The target is a TetR/AcrR family transcriptional regulator from Alphaproteobacteria.

Target sequence: MTEKANLTPRDWVIAGLAALGEGGLDAVRVERLAKQLGTTKGSFYWHFADRPALLEAMLHLWEREGTAEPVAKAIAIADPAERLRQITKGALSVTGRGSSVGRAETALRAWAAQNSEVGQRFARIESERIAALSGALAALGYEAAEAGRLAKALYLTLIGLYSVRPYAPELAEDQALLDLVERVIAGAPGR

Starting minibinder sequence: MSKNLSPFEQFELFAEAMAANGTKLTVEDFDYLFGSMEDDSEETRKARAEFRRLLEEREAADQ

The predicted pose of the binder on its target:
């Protein structure tokens, strides 16, 4: 197809997230994205007033698909052991995060470190992610303070896996976190 | 498996976990996270509405 008829705002946002993940904020350029999508800058301006509007839509999509939807999905799982497993598997899966959203995570974290408004959004997102883990652990029977500490430990293990993956892939073994989760389930009070 | 939780109990534990991390769950955050749940049974919709009302009351009391 020489041009995608009826490009949507989502098409631009996904392309922006992919560019962000590959080359950071400087890679998110309207002209470059238009070329990648096989369309024009005019098509962009039909959907977005400017580049900042695109960046805001990228953050919104990341918040929705990277956190809000997974958290809501997890809360719908009644069995707390299965909930913890599915949160962990979803977080480890590129498909579970959406490939463009998952690849953008490191670049979004770097942006958050340099921009206080993005940093506040990231902090809220991380609190929500940890709360989903902590709630599952508490439902397994862990005392609230311990559930919170275990949730943070599991979350930081996940962050560690993704952080070392580019240069030490042998350390970034998904099964290590999955095995840890099974030990935590087995060690729960009343098990 | 300690027990299966009702949807209301799940919202309670989530909010308590947020508070333990230093973040009070607002009505706005709650609507954003849970306003369009994929598996939205009548029980879940009722629990969401009831929990939302409690959050509203808490925010009013904090004024």
């Amino acid at each position: 197809m020489t041009e995608k008829a009826n490009l949507t705002p989502r098409d631009w946002v996904i392309a922006g997230l992919a560019a962000l993940g590959e080359g950071g904020l400087d890679a998110v350029r309207v002209e470059r994205l238009a070329k990648q999508l096989g369309t024009t800058k005019g098509s962009f301006y039909w959907h977005f007033a400017d580049r900042p509007a695109l960046l805001e839509a990228m953050l919104h999509l990341w918040e929705r698909e990277g956190t809000a939807e997974p958290v809501a999905k997890a809360i719908a799982i009644a069995d707390p052991a299965e909930r913890l497993r599915q949160i962990t598997k979803g977080a480890l899966s590129v498909t579970g995060r959406g490939s463009s959203v998952g690849r953008a995570e490191t670049a979004l974290r770097a942006w958050a470190a340099q921009n206080s408004e993005v940093g506040q959004r990231f902090a809220r997102i991380e609190s929500e992610r940890i709360a989903a883990l902590s709630g599952a652990l508490a439902a397994l029977g862990y005392e609230a303070a311990e559930a919170g500490r275990l949730a943070k430990a599991l979350y930081l293990t996940l962050i560690g896996l993704y952080s070392v993956r580019p240069y030490a892939p042998e350390l970034a073994e998904d099964q290590a976190l999955l095995d840890l989760v099974e030990r935590v389930i087995a060690g729960a009070p009343g098990r | 498996m300690s027990k299966n939780l009702s949807p209301f109990e799940q919202f309670e534990l989530f909010a308590e976990a947020m508070a333990a991390n230093g973040t009070k769950l607002t009505v706005e955050d709650f609507d954003y996270l849970f306003g369009s749940m994929e598996d939205d049974s009548e029980e879940t919709r009722k629990a969401r509405a009831e929990f939302r009302r409690l959050l509203e009351e808490r925010e009013a009391a904090d004024q």

All structures and effects on binding here are computed, not measured, and reflect how a structure prediction model judges the interface.

When Q10R+L13F+L33A is introduced into the starting design, predicted binding declines sharply. Originally, the binder's first helix hydrogen-bonds to the backbone of target Ile75 through Gln10 and meets target Ala139 through Leu13, while Leu33 in its second helix lies against target Ala68 and Glu128. The mutant cannot be placed reliably, so contacts do not reveal which mutation is responsible. The starting design remains the running best.

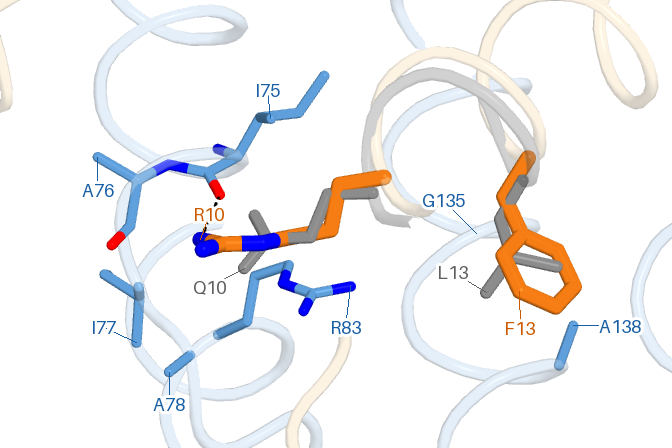
Q10R and L13F near target Ile75, Arg83 and Ala138, with old side chains gray, new ones orange and target residues blue. Only one of the repeated predictions is pictured each time, with dashes for its possible hydrogen bonds; some don't hold up in repeat predictions, and the text doesn't count them.

By the model's reckoning, the Q10S+A47G mutant is a far stronger binder than the running best. Ser10 trades glutamine's hydrogen bond to target Ile75 for one to target Arg83, and an unfavorable approach between binder Asp29 and target Glu128, both negative, disappears. Position 47, in the third helix, has no persistent target contact before or after. A small hydroxyl beside arginine is a plausible source of the gain, although neither mutation is tested alone. Both are carried forward.

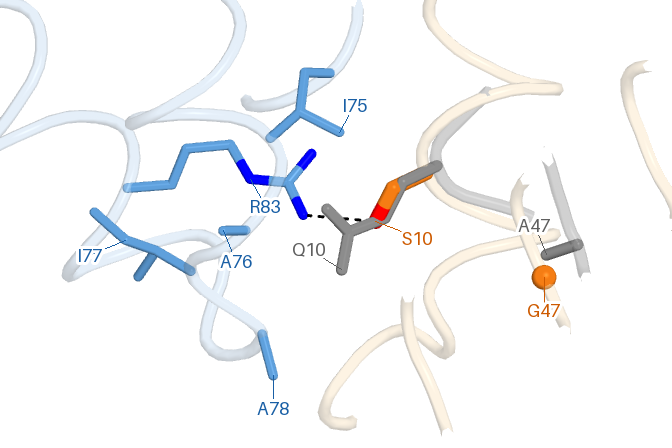
Q10S and A47G, with the target's Ile75 to Ala78 stretch and Arg83.

Next is L5P, for which predicted affinity improves. In the binder's opening loop, Leu5 contacts target Ala139 and shares a backbone hydrogen bond with target Ala78. Proline loses that bond but keeps Ala139 and adds target Pro80. Nonpolar contact between the rings, perhaps with a stiffer loop, appears to outweigh the loss. Pro5 is kept.

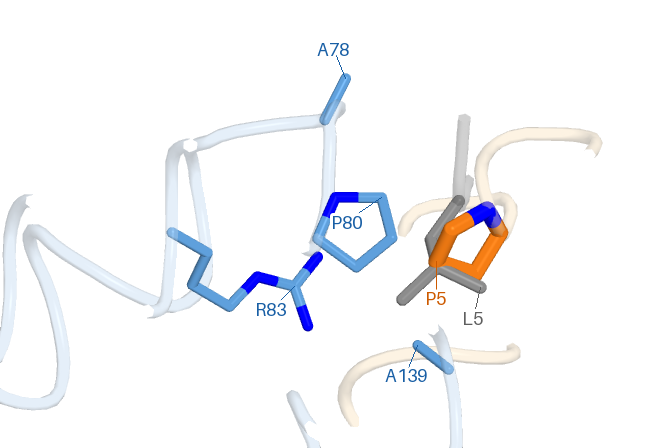
L5P among target Ala78, Pro80, Arg83 and Ala139.

When F34W enters the running best, modelled binding declines. Phe34, in the second helix, covers a hydrophobic patch formed by target Val71, Ala72 and Ile75. Tryptophan no longer reaches Val71; binder Leu33 picks up that contact and leaves target Glu128, while binder Phe14 loses Ile75. The larger ring seems to disturb its neighbors' packing, and Phe34 stays.

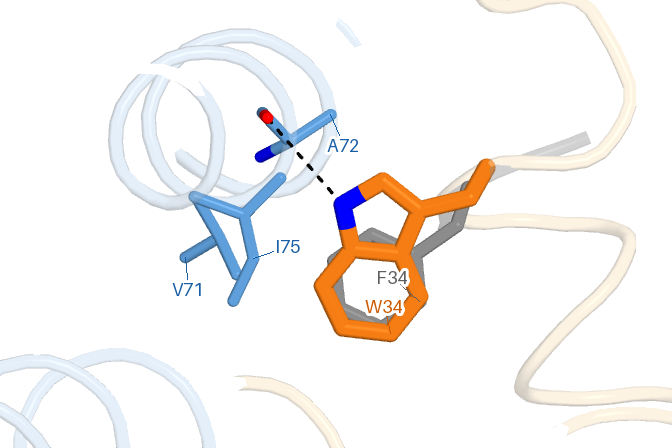
F34W beside target Val71, Ala72 and Ile75.

The model rates T23Q+F34V a much weaker binder than the running best. Gln23, in the loop after the first helix, meets target Ser127 more fully than threonine does, but Val34 has no lasting contact with the target. Binder Ser10 also loses a contact with target Ile75, and binder Tyr32 its backbone hydrogen bond to target Arg64. Valine is probably too short for the hydrophobic patch, though its effect is not isolated. Neither mutation is kept.

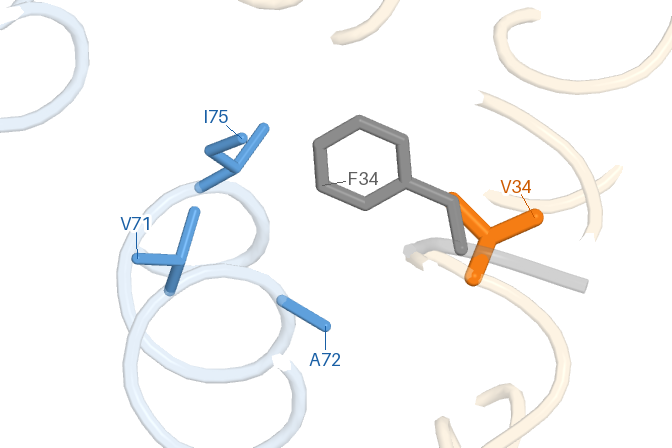
F34V with target Val71, Ala72 and Ile75.

For S6T+A17G+T23F, computed affinity improves. Where Thr23 only grazes target Ser127, Phe23 lies across target Ala123, Arg124 and Ser127. In the first helix, replacing Ala17 with glycine loosens the contact with target Ala131, and loop position 6 stays off the interface. An aromatic ring can cover an alanine methyl and the nonpolar stem of an arginine, making Phe23 the likeliest contributor, but the credit cannot be separated. All three mutations are carried forward.

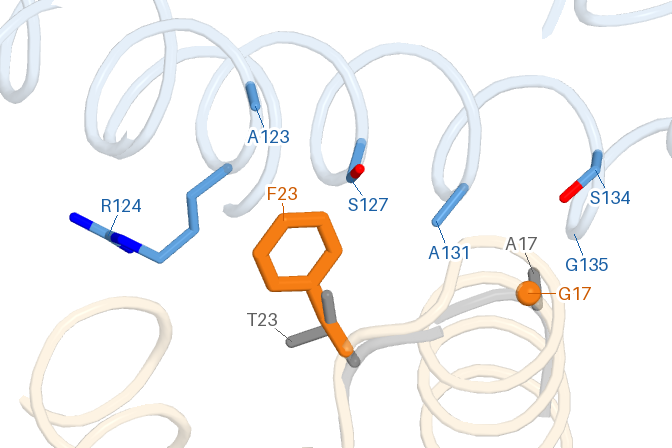
T23F and A17G along target Ala123, Arg124, Ser127, Ala131 and Ser134.

When M1K is introduced, predicted binding holds steady. The binder's terminal Met1 brushes target Ala139, Leu140 and Gly141, and lysine makes an equally faint contact with target Gly190. This chain end probably contributes little either way, and the running best is unchanged.

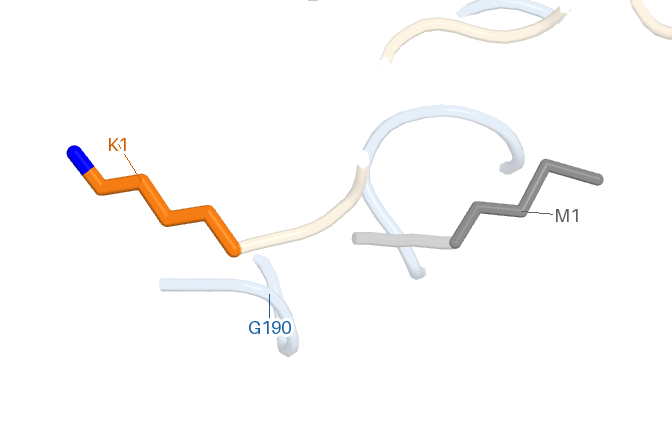
M1K near target Gly190, with the old binder superimposed on the new pose.

According to the model, L33Y is a weaker binder than the running best. Tyrosine retains leucine's contacts with target Ala68 and Glu128 and adds a hydrogen bond to Glu128, but binder Ser10 loses target Ile75. The ring may alter how the binder sits, and a new hydrogen bond need not repay the cost of removing water from a carboxylate. Leu33 stays.

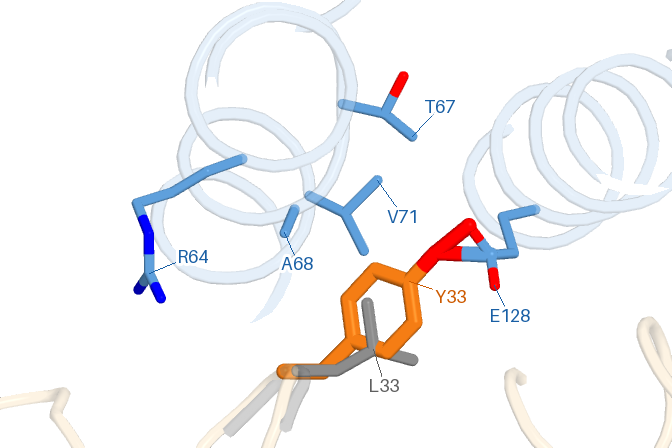
L33Y among target Arg64, Ala68, Val71 and Glu128.

With F14T, expected affinity worsens greatly. Phe14 projects from the first helix to touch Val71 and Ile75 on one target helix and Glu128, Ala131 and Ala132 on another. With threonine, the model finds no dependable binding arrangement. A small polar side chain presumably cannot bridge this largely nonpolar surface. Because the mutation is made alone, it points directly to Phe14 as an anchor, and the phenylalanine is retained.

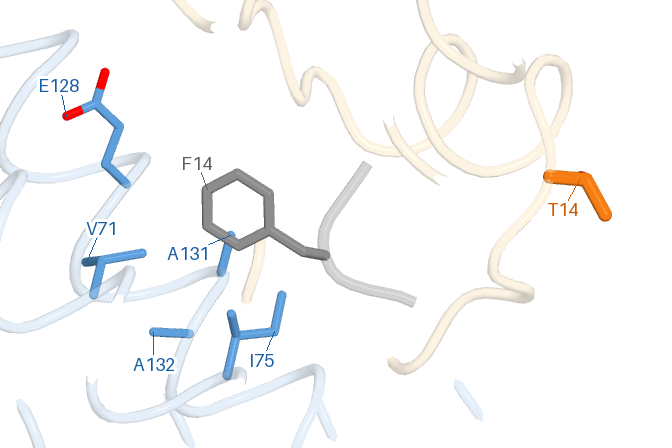
F14T laid onto the earlier pose, with target Val71, Ile75, Glu128, Ala131 and Ala132.

When F11V+F23D is introduced into the running best, predicted binding falls steeply. Beforehand, Phe11 in the first helix rests on target Ile75, and Phe23 covers target Ala123, Arg124 and Ser127. The mutant's placement is too uncertain to assign contacts. Losing aromatic surface at both sites is a reasonable explanation, and any attraction between aspartate and Arg124 evidently does not compensate. The pair is discarded.

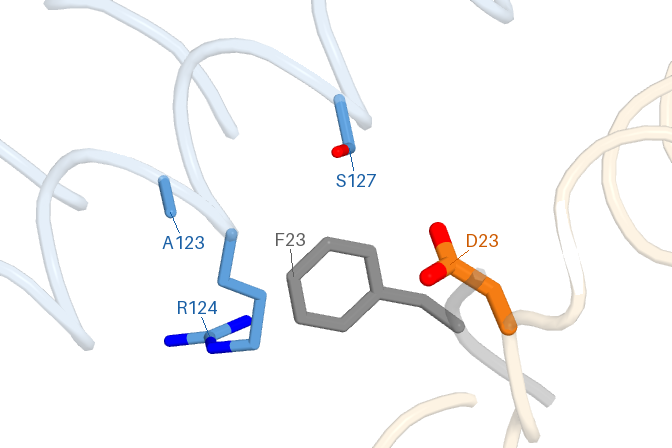
F23D superimposed on the earlier pose beside target Ala123, Arg124 and Ser127.

By the model's reckoning, L13M+F34K binds far more weakly than the running best. Met13 preserves leucine's contacts with target Ala138 and Ala139, whereas Lys34 leaves the hydrophobic patch. Binder Ser10, Leu33 and Met37 each lose contact area as well. Suspicion falls mainly on lysine, whose charge is poorly suited to target Val71, Ala72 and Ile75. Neither mutation is adopted.

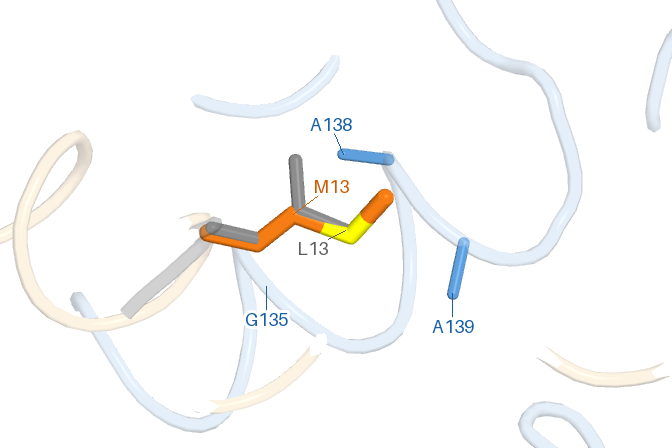
L13M next to target Gly135, Ala138 and Ala139.

Next is Y32R, with which predicted affinity is maintained. Tyr32, in the second helix, lies against target Arg64 and Ala68 and has a backbone hydrogen bond with Arg64. Arginine exchanges these for a salt bridge to target Glu128, but binder Asp29 again comes near that glutamate. The gains and losses appear to cancel, and Tyr32 stays.

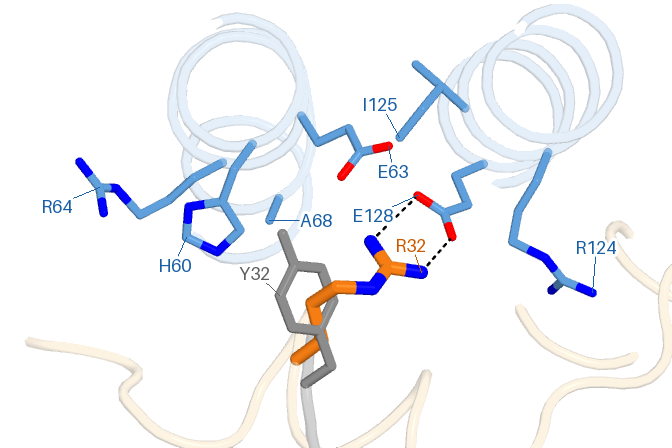
Y32R among target Arg64, Ala68, Arg124 and Glu128.

When L13N+N21S+Y32R is introduced, modelled binding declines sharply. In the running best, Leu13 contacts target Ala138 and Ala139, and Asn21, on the same helix, hydrogen-bonds to the backbone of target Ser127. The mutant sits differently: Asn13 skims target His60, Glu63 and Arg64, and Ser21 skims target Glu69 and Ala72. Arg32 bonds to the backbone of target Ile75, near the like charge of target Arg83, while binder Phe14 loses Ile75. Since Y32R alone is tolerated, the changes at 13 and 21 are the likelier causes. All three are dropped.

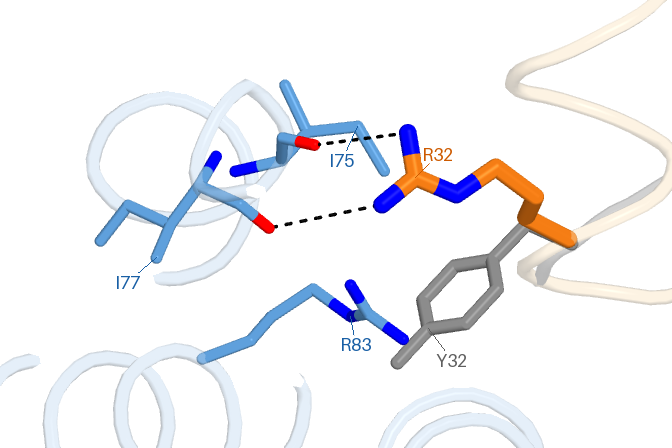
Y32R near target Ile75, Ile77 and Arg83, with the old binder laid onto the new pose.

The model judges M1L+F23T+L33Y a far weaker binder than the running best. Leu1 makes no stable contact, and Thr23 only brushes target Arg124 and Ser127 where phenylalanine lies firmly. Tyr33 again bonds to target Glu128, while binder Ser10 loses target Ile75 and binder Met18 loses Ser127. The decline exceeds that of L33Y alone, suggesting an added cost from removing the ring at 23. The running best stands.

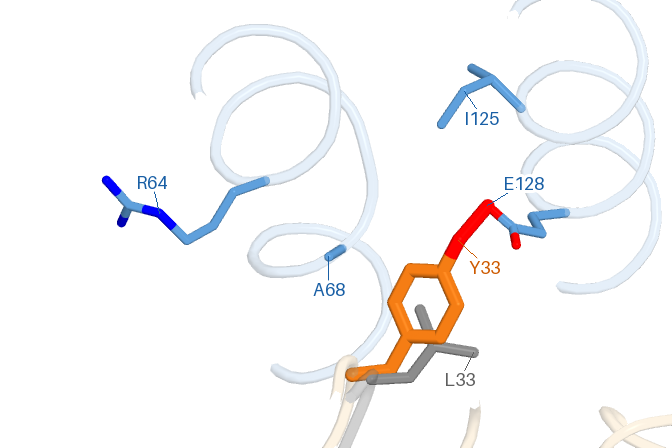
L33Y with target Arg64, Ala68, Ile125 and Glu128.

For F14L+M18F+F23M, computed affinity is much worse. Met18, in the first helix, normally contacts target Ser127, Glu128 and Ala131, between the surfaces covered by binder Phe14 and Phe23. No trustworthy arrangement emerges for the mutant, so individual effects are unknown. All the replacements are hydrophobic, which suggests that shape matters here as well as nonpolar character. None is kept.

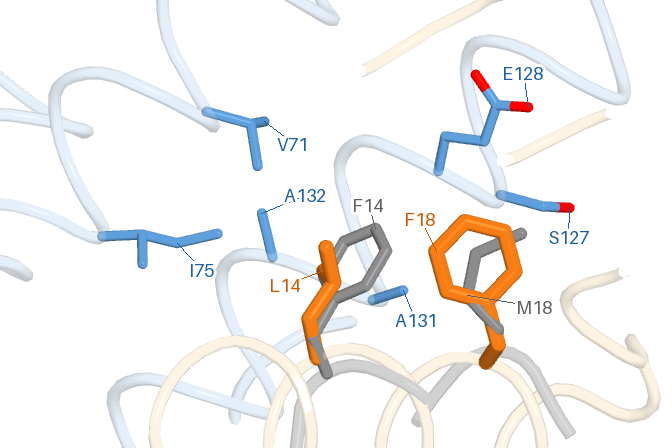
F14L and M18F with target Val71, Ile75, Ser127, Glu128, Ala131 and Ala132.

When N4H+F14Q+F34A enters the running best, predicted binding drops heavily. In the opening loop, His4 keeps asparagine's contact with target Ala78 but not Asp79. Gln14 still touches target Ile75, Ala131 and Ala132 and bonds to the backbone of target Glu128, yet misses target Val71. Ala34 merely grazes target Ala68, and binder Pro5 and Leu13 also lose contacts. A hydrogen bond seems a poor substitute for the two buried rings, and the mutant is set aside.

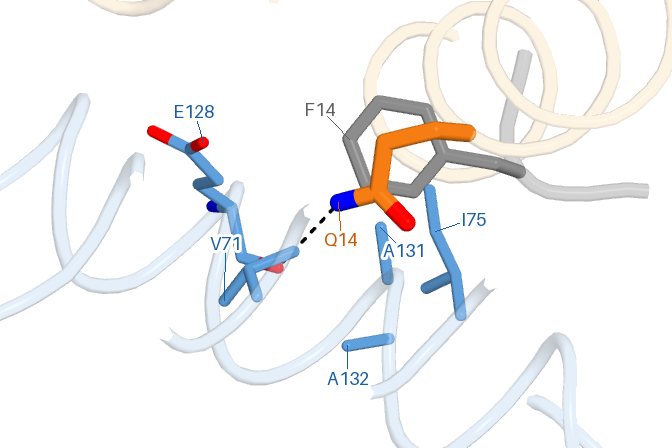
F14Q among target Val71, Ile75, Glu128, Ala131 and Ala132.

By the model's estimate, F11V+F14N is a far weaker binder than the running best. Both original phenylalanines contact target Ile75, and with the smaller replacements the binder has no well-defined position. This agrees with F14T in suggesting that a small polar residue cannot serve at 14; the share due to F11V remains unknown. Neither is retained.

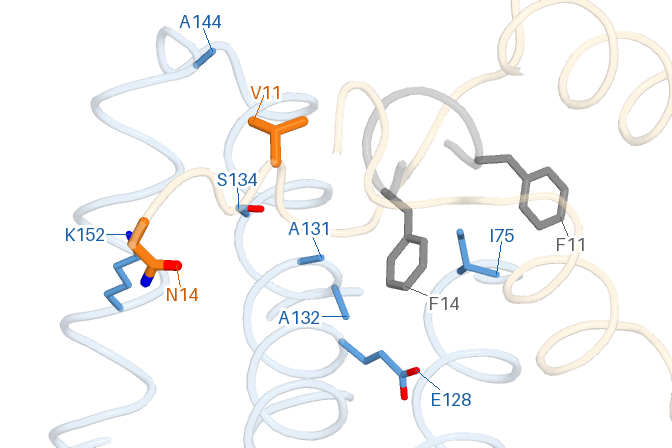
F14N and F11V laid onto the earlier pose, with target Ile75, Glu128, Ala131 and Ala132.

The best design overall carries L5P+S6T+Q10S+A17G+T23F+A47G. It is predicted to bind far better than the starting design, with a confidently modelled interface.

Final sequence: MSKNPTPFESFELFAEGMAANGFKLTVEDFDYLFGSMEDDSEETRKGRAEFRRLLEEREAADQ

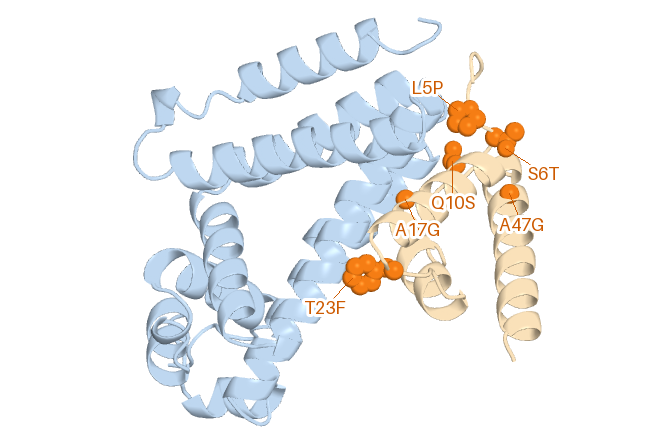
The whole final complex, with the target pale blue, the binder pale orange and side chains that differ from the start as orange spheres.

The predictions favor a binder that covers the target's largely nonpolar helical surface with well-fitted aromatic side chains. Binder Phe14 spans the helices bearing target Ile75 and Ala131, and binder Phe34 covers target Val71, Ala72 and Ile75; single mutations support both choices. Binder Phe23 extends the coverage toward target Ala123 and Arg124, though its evidence comes from combined mutations. The binder's Phe11, Leu13, Met18, Leu33 and Met37 supply the surrounding hydrophobic contact. At the edges, the favored design has proline at 5 against target Pro80, a small hydrogen-bonding serine at 10 beside target Arg83, and asparagine at 21 reaching the backbone of target Ser127. Lysine at 1 and arginine at 32 are tolerated without gain.

The predictions argue against small or polar replacements for the binder's central rings, against extra bulk such as tryptophan at 34 or tyrosine at 33, and, more tentatively, against negative charge near target Glu128. On this surface, an added polar bond is not expected to help when it comes at the expense of close packing.